Interviewer: The target is a HEAT repeat domain-containing protein from Bacteroidaceae: MISTIEEYIRLCDSDCRSDNRRTIVEELSHDVVSTILNHYPERLVWLAHNKRLPLEVLEILSNNETEDIRFTVAMTRRCNRKIFENLLLDKSESIRLILVRNKKL

The starting antibody Fv is: VH: QVQLQQSGPGLVKPSGTLSLTCAVSGASIIDRYLYSWVRQSPGRGLEWIGGIYLGDITFYSPSLKSRVTMSVDQPKNQFSLHLTSVTAADTAVYYCARGSYFSSYWGQGTLVTVSS VL: DIQLTQSPSSLSVSVGDRVTITCRASQAIGNNLAWYQQKPGKAPKLLLYAISKLASGVPSRFSGSGSGTDFTLTISSLQPEDFATYYCQHGFFITFFGGGTKVEIK

Predicted structure:
Amino acid sequence: MISTIEEYIRLCDSDCRSDNRRTIVEELSHDVVSTILNHYPERLVWLAHNKRLPLEVLEILSNNETEDIRFTVAMTRRCNRKIFENLLLDKSESIRLILVRNKKL
Amino acid sequence: QVQLQQSGPGLVKPSGTLSLTCAVSGASIIDRYLYSWVRQSPGRGLEWIGGIYLGDITFYSPSLKSRVTMSVDQPKNQFSLHLTSVTAADTAVYYCARGSYFSSYWGQGTLVTVSS
Amino acid sequence: DIQLTQSPSSLSVSVGDRVTITCRASQAIGNNLAWYQQKPGKAPKLLLYAISKLASGVPSRFSGSGSGTDFTLTISSLQPEDFATYYCQHGFFITFFGGGTKVEIK
């Protein structure tokens, strides 16, 4: 588990591939997720790639005003029905196209 | 430690295809970063051309998308730009870059001249 | 489609001057704004990201501020090596650059 924002940032910014992979496969503490959502919007694309991220957080990210964040959620294979239906109505053609490409929801 | 090394011809004939390659060391080209091309015409600003993400998802500038493609050679950890039907207006310095919301790693630049 | 408008397009300044460059986005972009310095014949160099965060090795005389649609790069006391062109940038997958601001010697 990654339990501090300083550790998350260090692992993301590391030149070591195994450090980067930890940010994808390990659980992030509630405090880390909350801190990123509130104070580190520049890292939300990276956050959305975490495979342990709660679906409630993915839902929040699917409604982000920034297209890049919503596109990242659409790329994942973790969209539930609610997230999928929301993104099908997205104003971005790119989001709608990638979502259709990933029909394994 | 991440380094981007550009290669490709500096002279292209009008109506031909501009082709450039960027070799990446110190990072995998299929990581969670955008691998992109940016150009700069003489005396003008930076113009983003396009990017490739996770080795197969492409994004292109709306003004260039009809003429641009990008590709990846994953075994060689390289990505390439192809711009078709070039004119003198495509004469520019071309840069490859790696980044996210910002690009910290840039290639050395390649002047491509479109001339007969 | 997002447009970034930089002003001024050029500045004539002296060493020691305080320099202010603005970047205006056509819509709100959150904190995803970066600044680059470019010298002739060189690739752009990242100065600031996330509005105000200094990239590694960038002197503290560079600072950034702003929110919503209006952003500012400030050089508190211009040094001889700071004569360059400066660009703002937004976006991750689709990237937008400002038109640039040339800072030149008076």

How does it sit?

Designer: Every structure and outcome here is a computed view of the interface, not a laboratory measurement. Numbering is sequential along each chain, and residues without a heavy or light label are the target's.

The Fv lies across the target's helices. In CDR-H1, heavy R32 hydrogen-bonds to T23 and rests on I24, W46 and H49, while heavy Y33 touches W46. CDR-H2 covers H49, F71 and M75, and CDR-L3 meets D68. Heavy Y101 in CDR-H3 joins light N31, A50 and K53 around E42. This design is the reference until a mutant beats it.

Interviewer: What is the expected effect of heavy I57->A + heavy Y101->T + light F92->A?

Designer: Much weaker predicted binding, with no reliable pose. Heavy I57 covers F71 and M75, and both aromatics lie against V45 and D68. Shrinking all three probably removes too much packing.

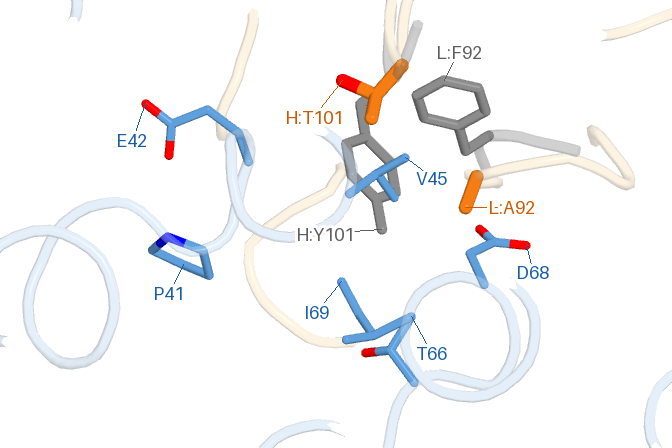
Heavy Y101->T and light F92->A near E42, V45 and D68, overlaid on the reference pose, with old side chains gray, new ones orange and target residues blue. These views use one predicted model apiece and draw its polar contacts as dashes; the text follows the consensus of the predictions, so the two can differ.

Interviewer: Would you keep heavy D56->Y + light Y49->M + light F92->Y?

Designer: Drop it; predicted binding suffers badly. Heavy D56 gives up the charge that pairs with R101, and light F92 adds a hydroxyl near V45 and D68. Light Y49, in the framework, has no steady contact to lose. The pose is too uncertain to assign blame.

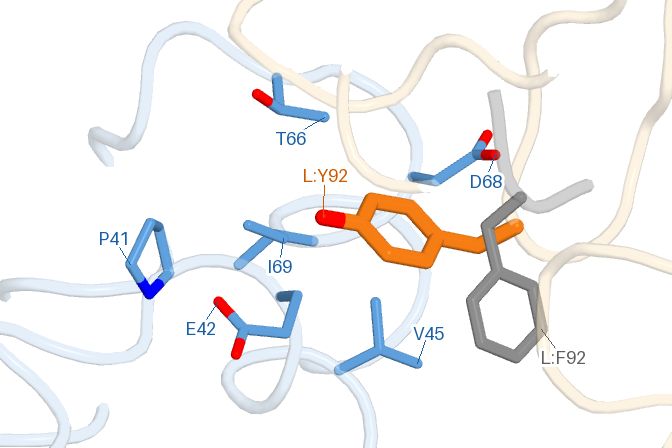
Light F92->Y near V45 and D68.

Interviewer: Will the target be bound less tightly after heavy Y53->F + heavy Y101->V + light Y49->F?

Designer: Yes, far less in the prediction, and no clear pose emerges. Heavy Y53 in CDR-H2 hydrogen-bonds to H49, which phenylalanine's side chain cannot do, and valine offers E42 less surface than heavy Y101.

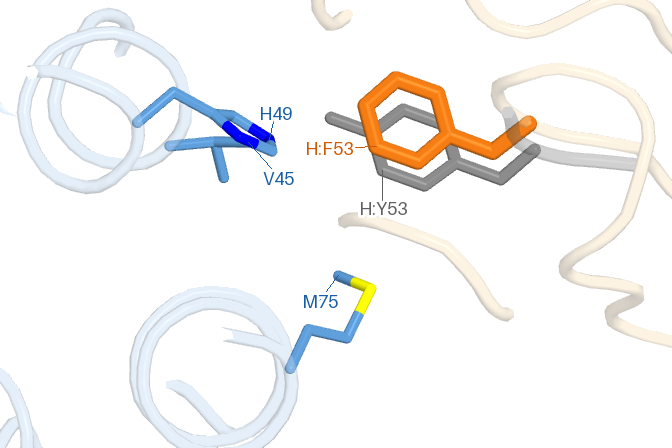
Heavy Y53->F near H49 and M75, overlaid on the reference pose.

Interviewer: Does heavy Y33->H + light I94->L make the binder stickier?

Designer: No, it is modelled as much less sticky, without a dependable placement. Light I94 only grazes D68, so I suspect the smaller, more polar histidine against W46.

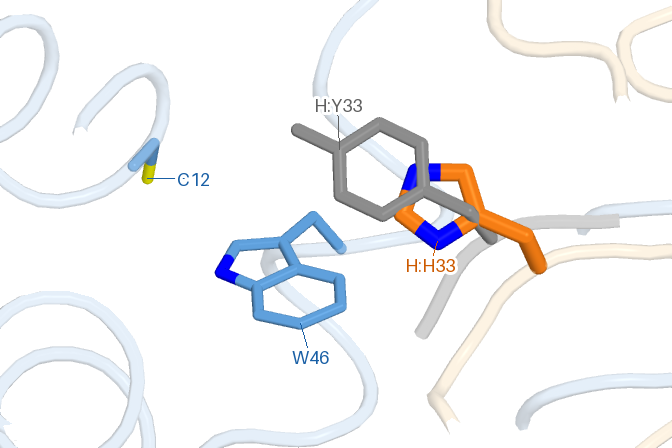
Heavy Y33->H near C12 and W46.

Interviewer: What should light N31->F + light K53->F do to binding?

Designer: It is expected to diminish it greatly, leaving the pose unresolved. Light N31 hydrogen-bonds to E42 and light K53 forms a salt bridge with it. Phenylalanines can supply neither.

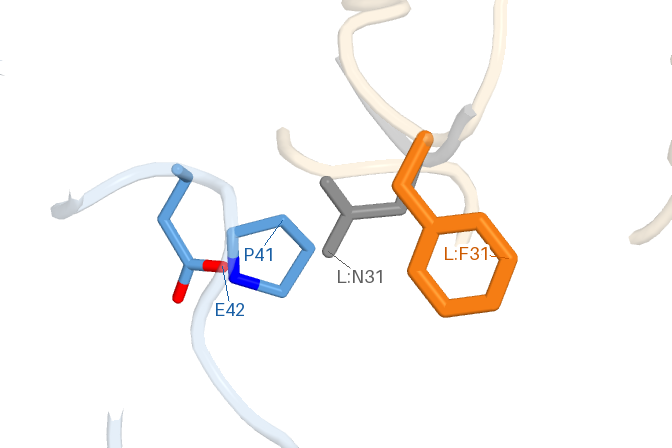
Light N31->F near P41 and E42, overlaid on the reference pose.

Interviewer: Keep or drop heavy R32->P + heavy Y101->I?

Designer: Keep it; predicted binding improves greatly, and it becomes the reference. Proline loses the T23 hydrogen bond but still packs against I24, W46 and H49, perhaps while stiffening the loop. Isoleucine retains only E42.

The pose shifts: heavy D31 gains a salt bridge to R17, heavy Y33 a hydrogen bond to N20, and heavy L54 contact with H49. Light N31 leaves P41, and light F93 loses its backbone bond to D68. Neither substitution can take sole credit.

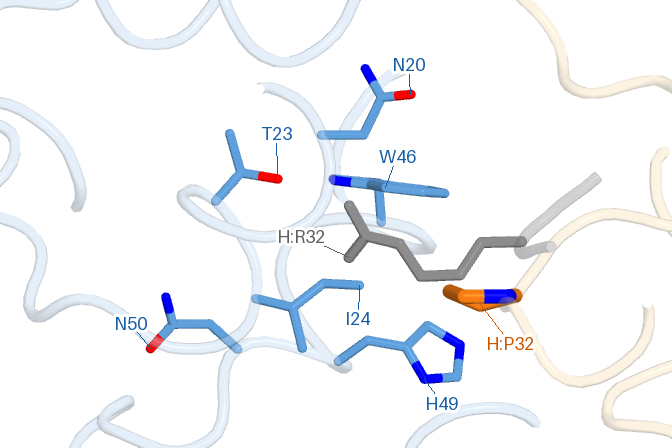
Heavy R32->P near T23, I24, W46 and H49.

Interviewer: Is the hold looser after heavy D31->N + heavy Y53->Q + light A50->G?

Designer: Yes, the predicted hold is far looser. Neutral asparagine loses the R17 salt bridge, glutamine only brushes H49 and M75, and glycine leaves E42. The binder shifts, also breaking hydrogen bonds from heavy Y33 to N20 and heavy Y105 to D15.

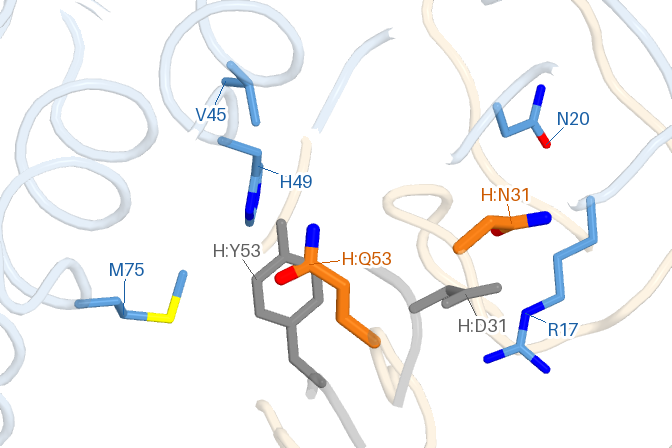
Heavy Y53->Q and heavy D31->N near R17, N20, H49 and M75.

Interviewer: Is heavy S28->K + light F92->I any stickier?

Designer: No, far less sticky by prediction, with no trustworthy pose. Lysine brings positive charge near R17, which heavy S28 skims, and isoleucine replaces the ring on V45 and D68. Either could hurt.

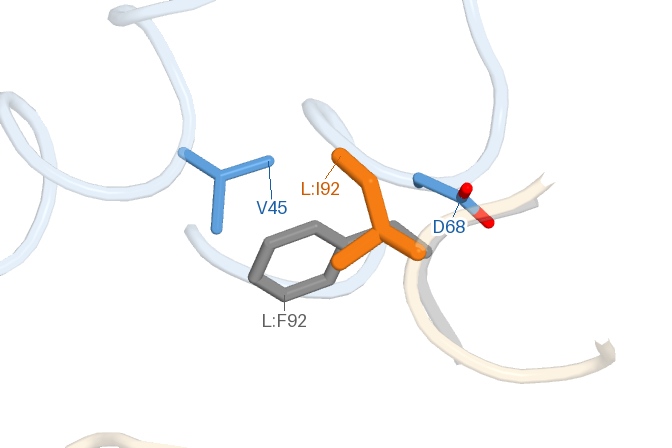
Light F92->I near V45 and D68, overlaid on the reference pose.

Interviewer: What effect do you expect from heavy Y53->K + light N31->Y?

Designer: I expect much poorer binding, and the placement is uncertain. Flexible, charged lysine probably replaces the ring on H49 and M75 poorly, while tyrosine may be too bulky where light N31 bonds to E42.

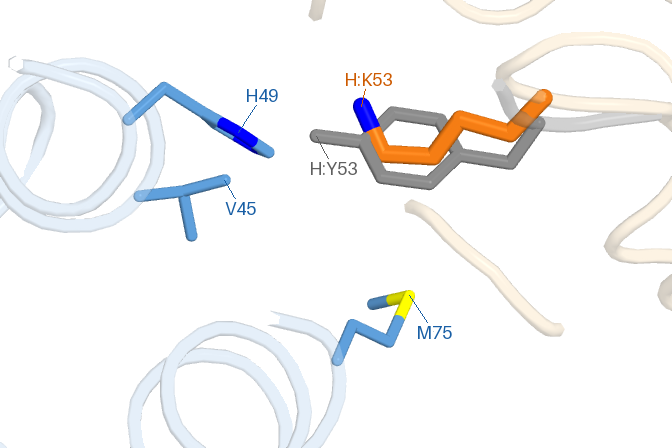
Heavy Y53->K near H49 and M75, overlaid on the reference pose.

Interviewer: Would you keep heavy D31->G + heavy Y33->H?

Designer: Drop it; computed binding falls sharply. Glycine forfeits the R17 salt bridge, and histidine stays on W46 without bonding to N20. Heavy L54 also leaves H49, though heavy I57 gains F71.

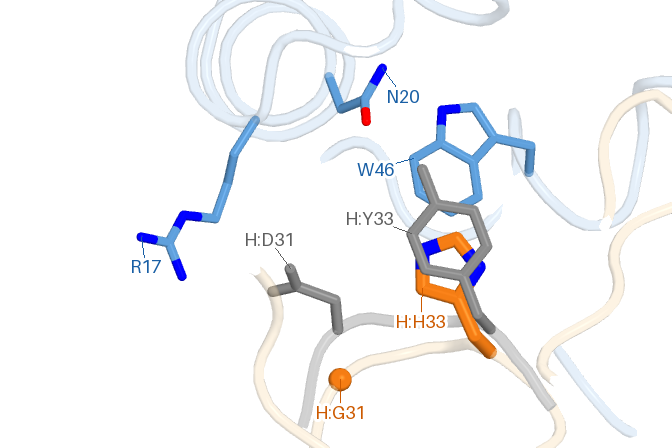
Heavy Y33->H and heavy D31->G near R17, N20 and W46.

Interviewer: Will binding be less tight with heavy S28->T + heavy P32->V?

Designer: Yes, much less as modelled, and no pose is convincing. Heavy S28 hardly reaches R17, whereas heavy P32 nestles against I24, W46 and H49. Valine is also nonpolar, so proline's shape or backbone restraint may matter.

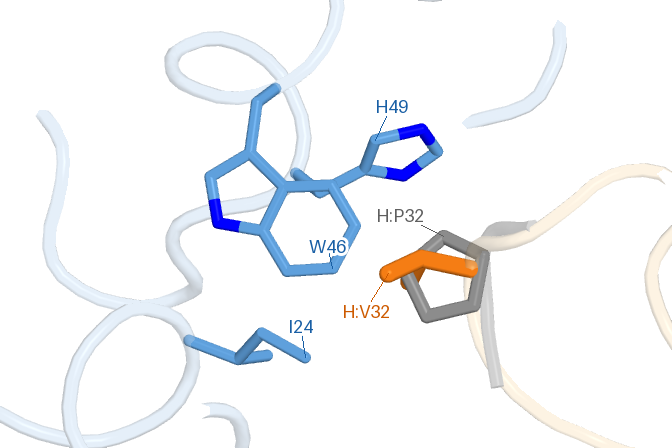
Heavy P32->V near I24, W46 and H49.

Interviewer: Does heavy G99->H + heavy I101->Y + heavy F102->Y make it stickier?

Designer: Yes, it is predicted to be stickier and becomes the reference. Heavy Y102 keeps phenylalanine's packing on C12 and D13 and adds R43, a polar neighbor that may suit its hydroxyl. The restored heavy Y101 touches E42 as isoleucine does. Heavy H99, like glycine, makes no steady contact, and light F92 leaves V45 and D68. The R43 contact is a plausible cause, but it isn't isolated.

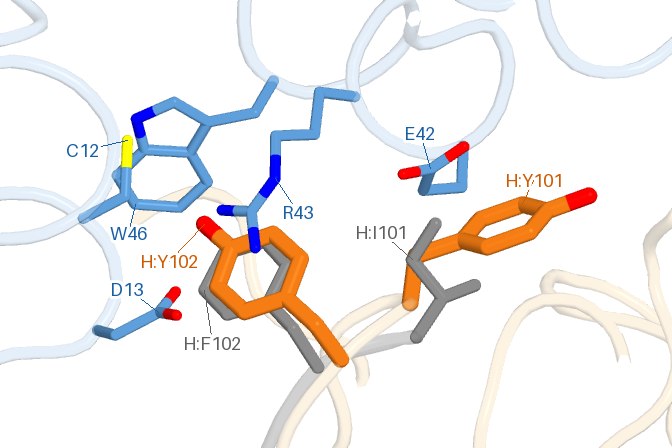
Heavy F102->Y and heavy I101->Y near C12, D13, E42 and R43.

Interviewer: What is expected of heavy P32->R + heavy Y33->F + light N32->S?

Designer: A large predicted loss. Arginine now turns toward C12 and D13, keeping W46 but leaving I24 and H49. Phenylalanine loses both N20 and W46, and serine remains peripheral near D68. Arginine forms a salt bridge with D13, but heavy D31 loses its own with R17.

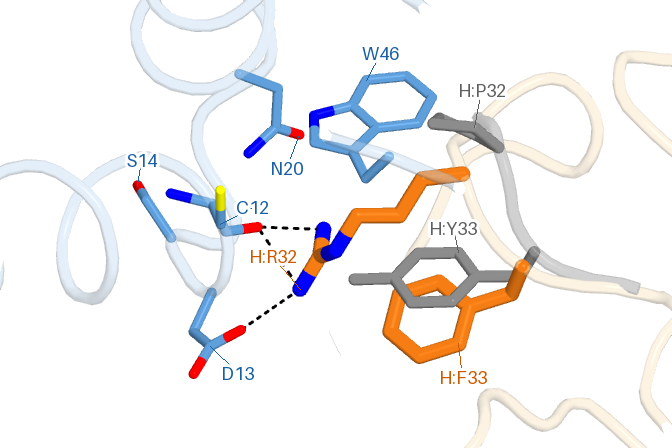
Heavy P32->R and heavy Y33->F near C12, D13, N20 and W46, with the reference overlaid on the mutant's pose.

Interviewer: Keep or drop heavy D31->E + heavy Y101->K?

Designer: Drop it; predicted binding suffers. Glutamate preserves the R17 salt bridge, but lysine scarcely meets E42 despite their opposite charges. Lost packing there seems the likelier cost, even with light F92 back on V45 and D68.

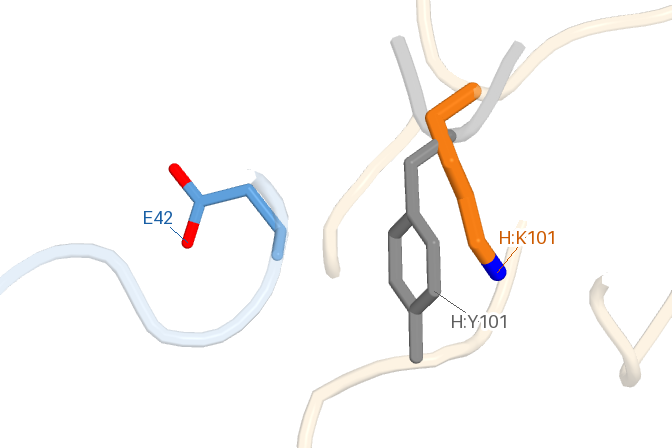
Heavy Y101->K near E42.

Interviewer: Is the target held less tightly after heavy G26->Q + heavy Y33->E + light N31->F?

Designer: Yes, far less, the prediction says. Glutamine, like glycine, only skims R17. Glutamate touches W46 without bonding to N20, and phenylalanine trades the E42 hydrogen bond for packing on P41 and E42. Heavy Y105 loses its D15 bond too. Extra nonpolar surface apparently doesn't replace those bonds.

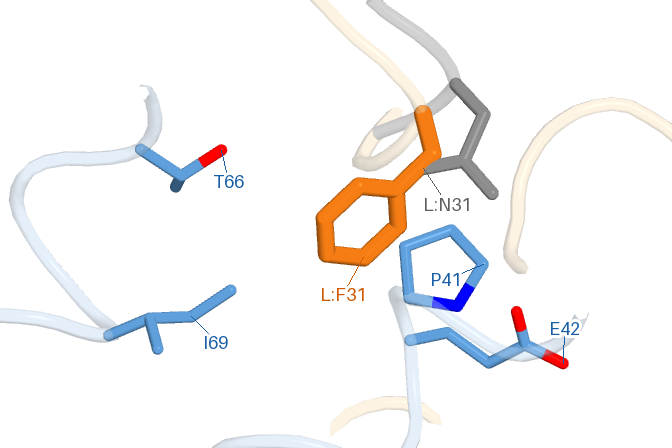
Light N31->F near P41 and E42.

Interviewer: Is heavy Y53->L + light N31->R + light Y49->N stickier?

Designer: No, it is computed to be far less sticky, with no settled pose. Leucine cannot hydrogen-bond to H49, and arginine is much longer than the asparagine bonded to E42. In this reference, light Y49 packs against E42 and bonds to R43, a span asparagine may not cover.

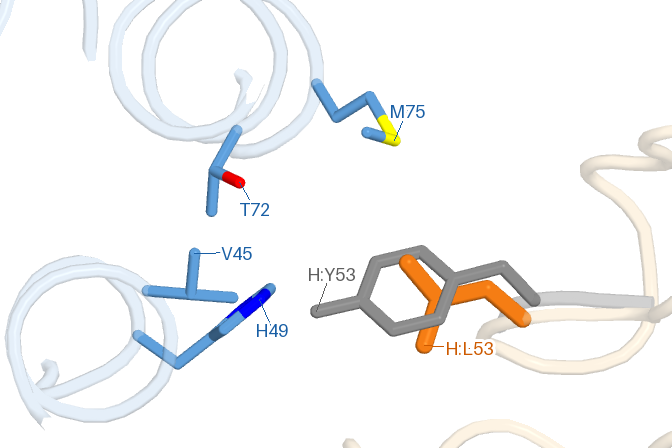
Heavy Y53->L near H49 and M75, overlaid on the reference pose.

Interviewer: What is the expected effect of heavy Y33->H + light A50->G?

Designer: Greatly diminished predicted binding. Histidine again keeps W46 and misses N20, while glycine lacks the methyl that touches E42. The heavy D31 salt bridge to R17 also goes. New links from heavy D56 to R101 and light K53 to the H39 backbone apparently don't compensate.

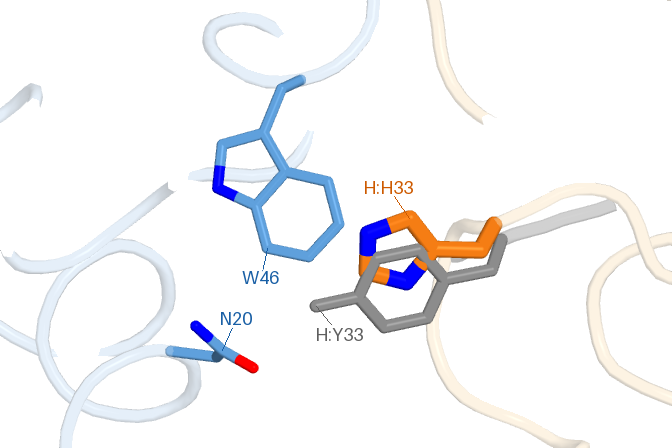
Heavy Y33->H near N20 and W46.

Interviewer: Which design is best overall?

Designer: The one carrying heavy R32->P + heavy G99->H + heavy F102->Y, with heavy Y101 restored. Its interface is confidently modelled, and its predicted binding is far better than the start's.

Its sequence is: VH: QVQLQQSGPGLVKPSGTLSLTCAVSGASIIDPYLYSWVRQSPGRGLEWIGGIYLGDITFYSPSLKSRVTMSVDQPKNQFSLHLTSVTAADTAVYYCARHSYYSSYWGQGTLVTVSS VL: DIQLTQSPSSLSVSVGDRVTITCRASQAIGNNLAWYQQKPGKAPKLLLYAISKLASGVPSRFSGSGSGTDFTLTISSLQPEDFATYYCQHGFFITFFGGGTKVEIK

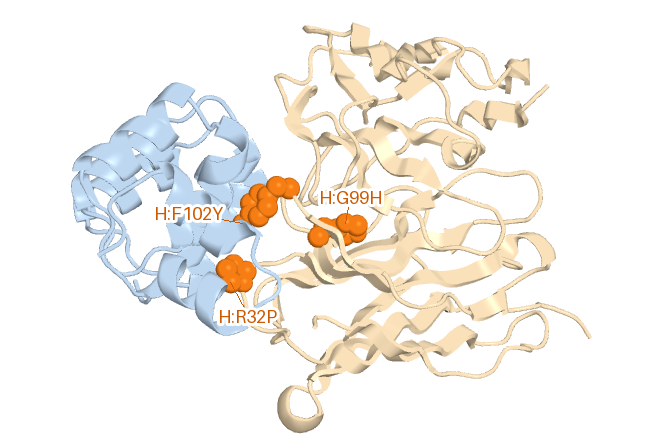
The whole final complex, with the target pale blue, the binder pale orange and side chains that differ from the start as orange spheres.

Interviewer: What does this target want from a binder?

Designer: Every mutant combines substitutions, so each preference is an inference. In CDR-H1, the predictions favor an acid at heavy 31 facing R17, proline at heavy 32 against I24, W46 and H49, and tyrosine at heavy 33 to span W46 and N20. In CDR-H2, they favor heavy Y53 for both packing and bonding at H49, with nonpolar neighbors and light F93 covering F71 and M75.

In CDR-H3, they favor tyrosine or isoleucine at heavy 101 against E42, heavy Y102 along C12, D13 and R43, and heavy Y105 bonded to D15. Around E42, they favor keeping the polar partners light N31 and K53, along with packing from light Y49 and A50.

They disfavor replacing heavy Y33 or Y53, removing the charge at heavy 31, enlarging light N31, and giving up close packing merely to bring in an opposite charge.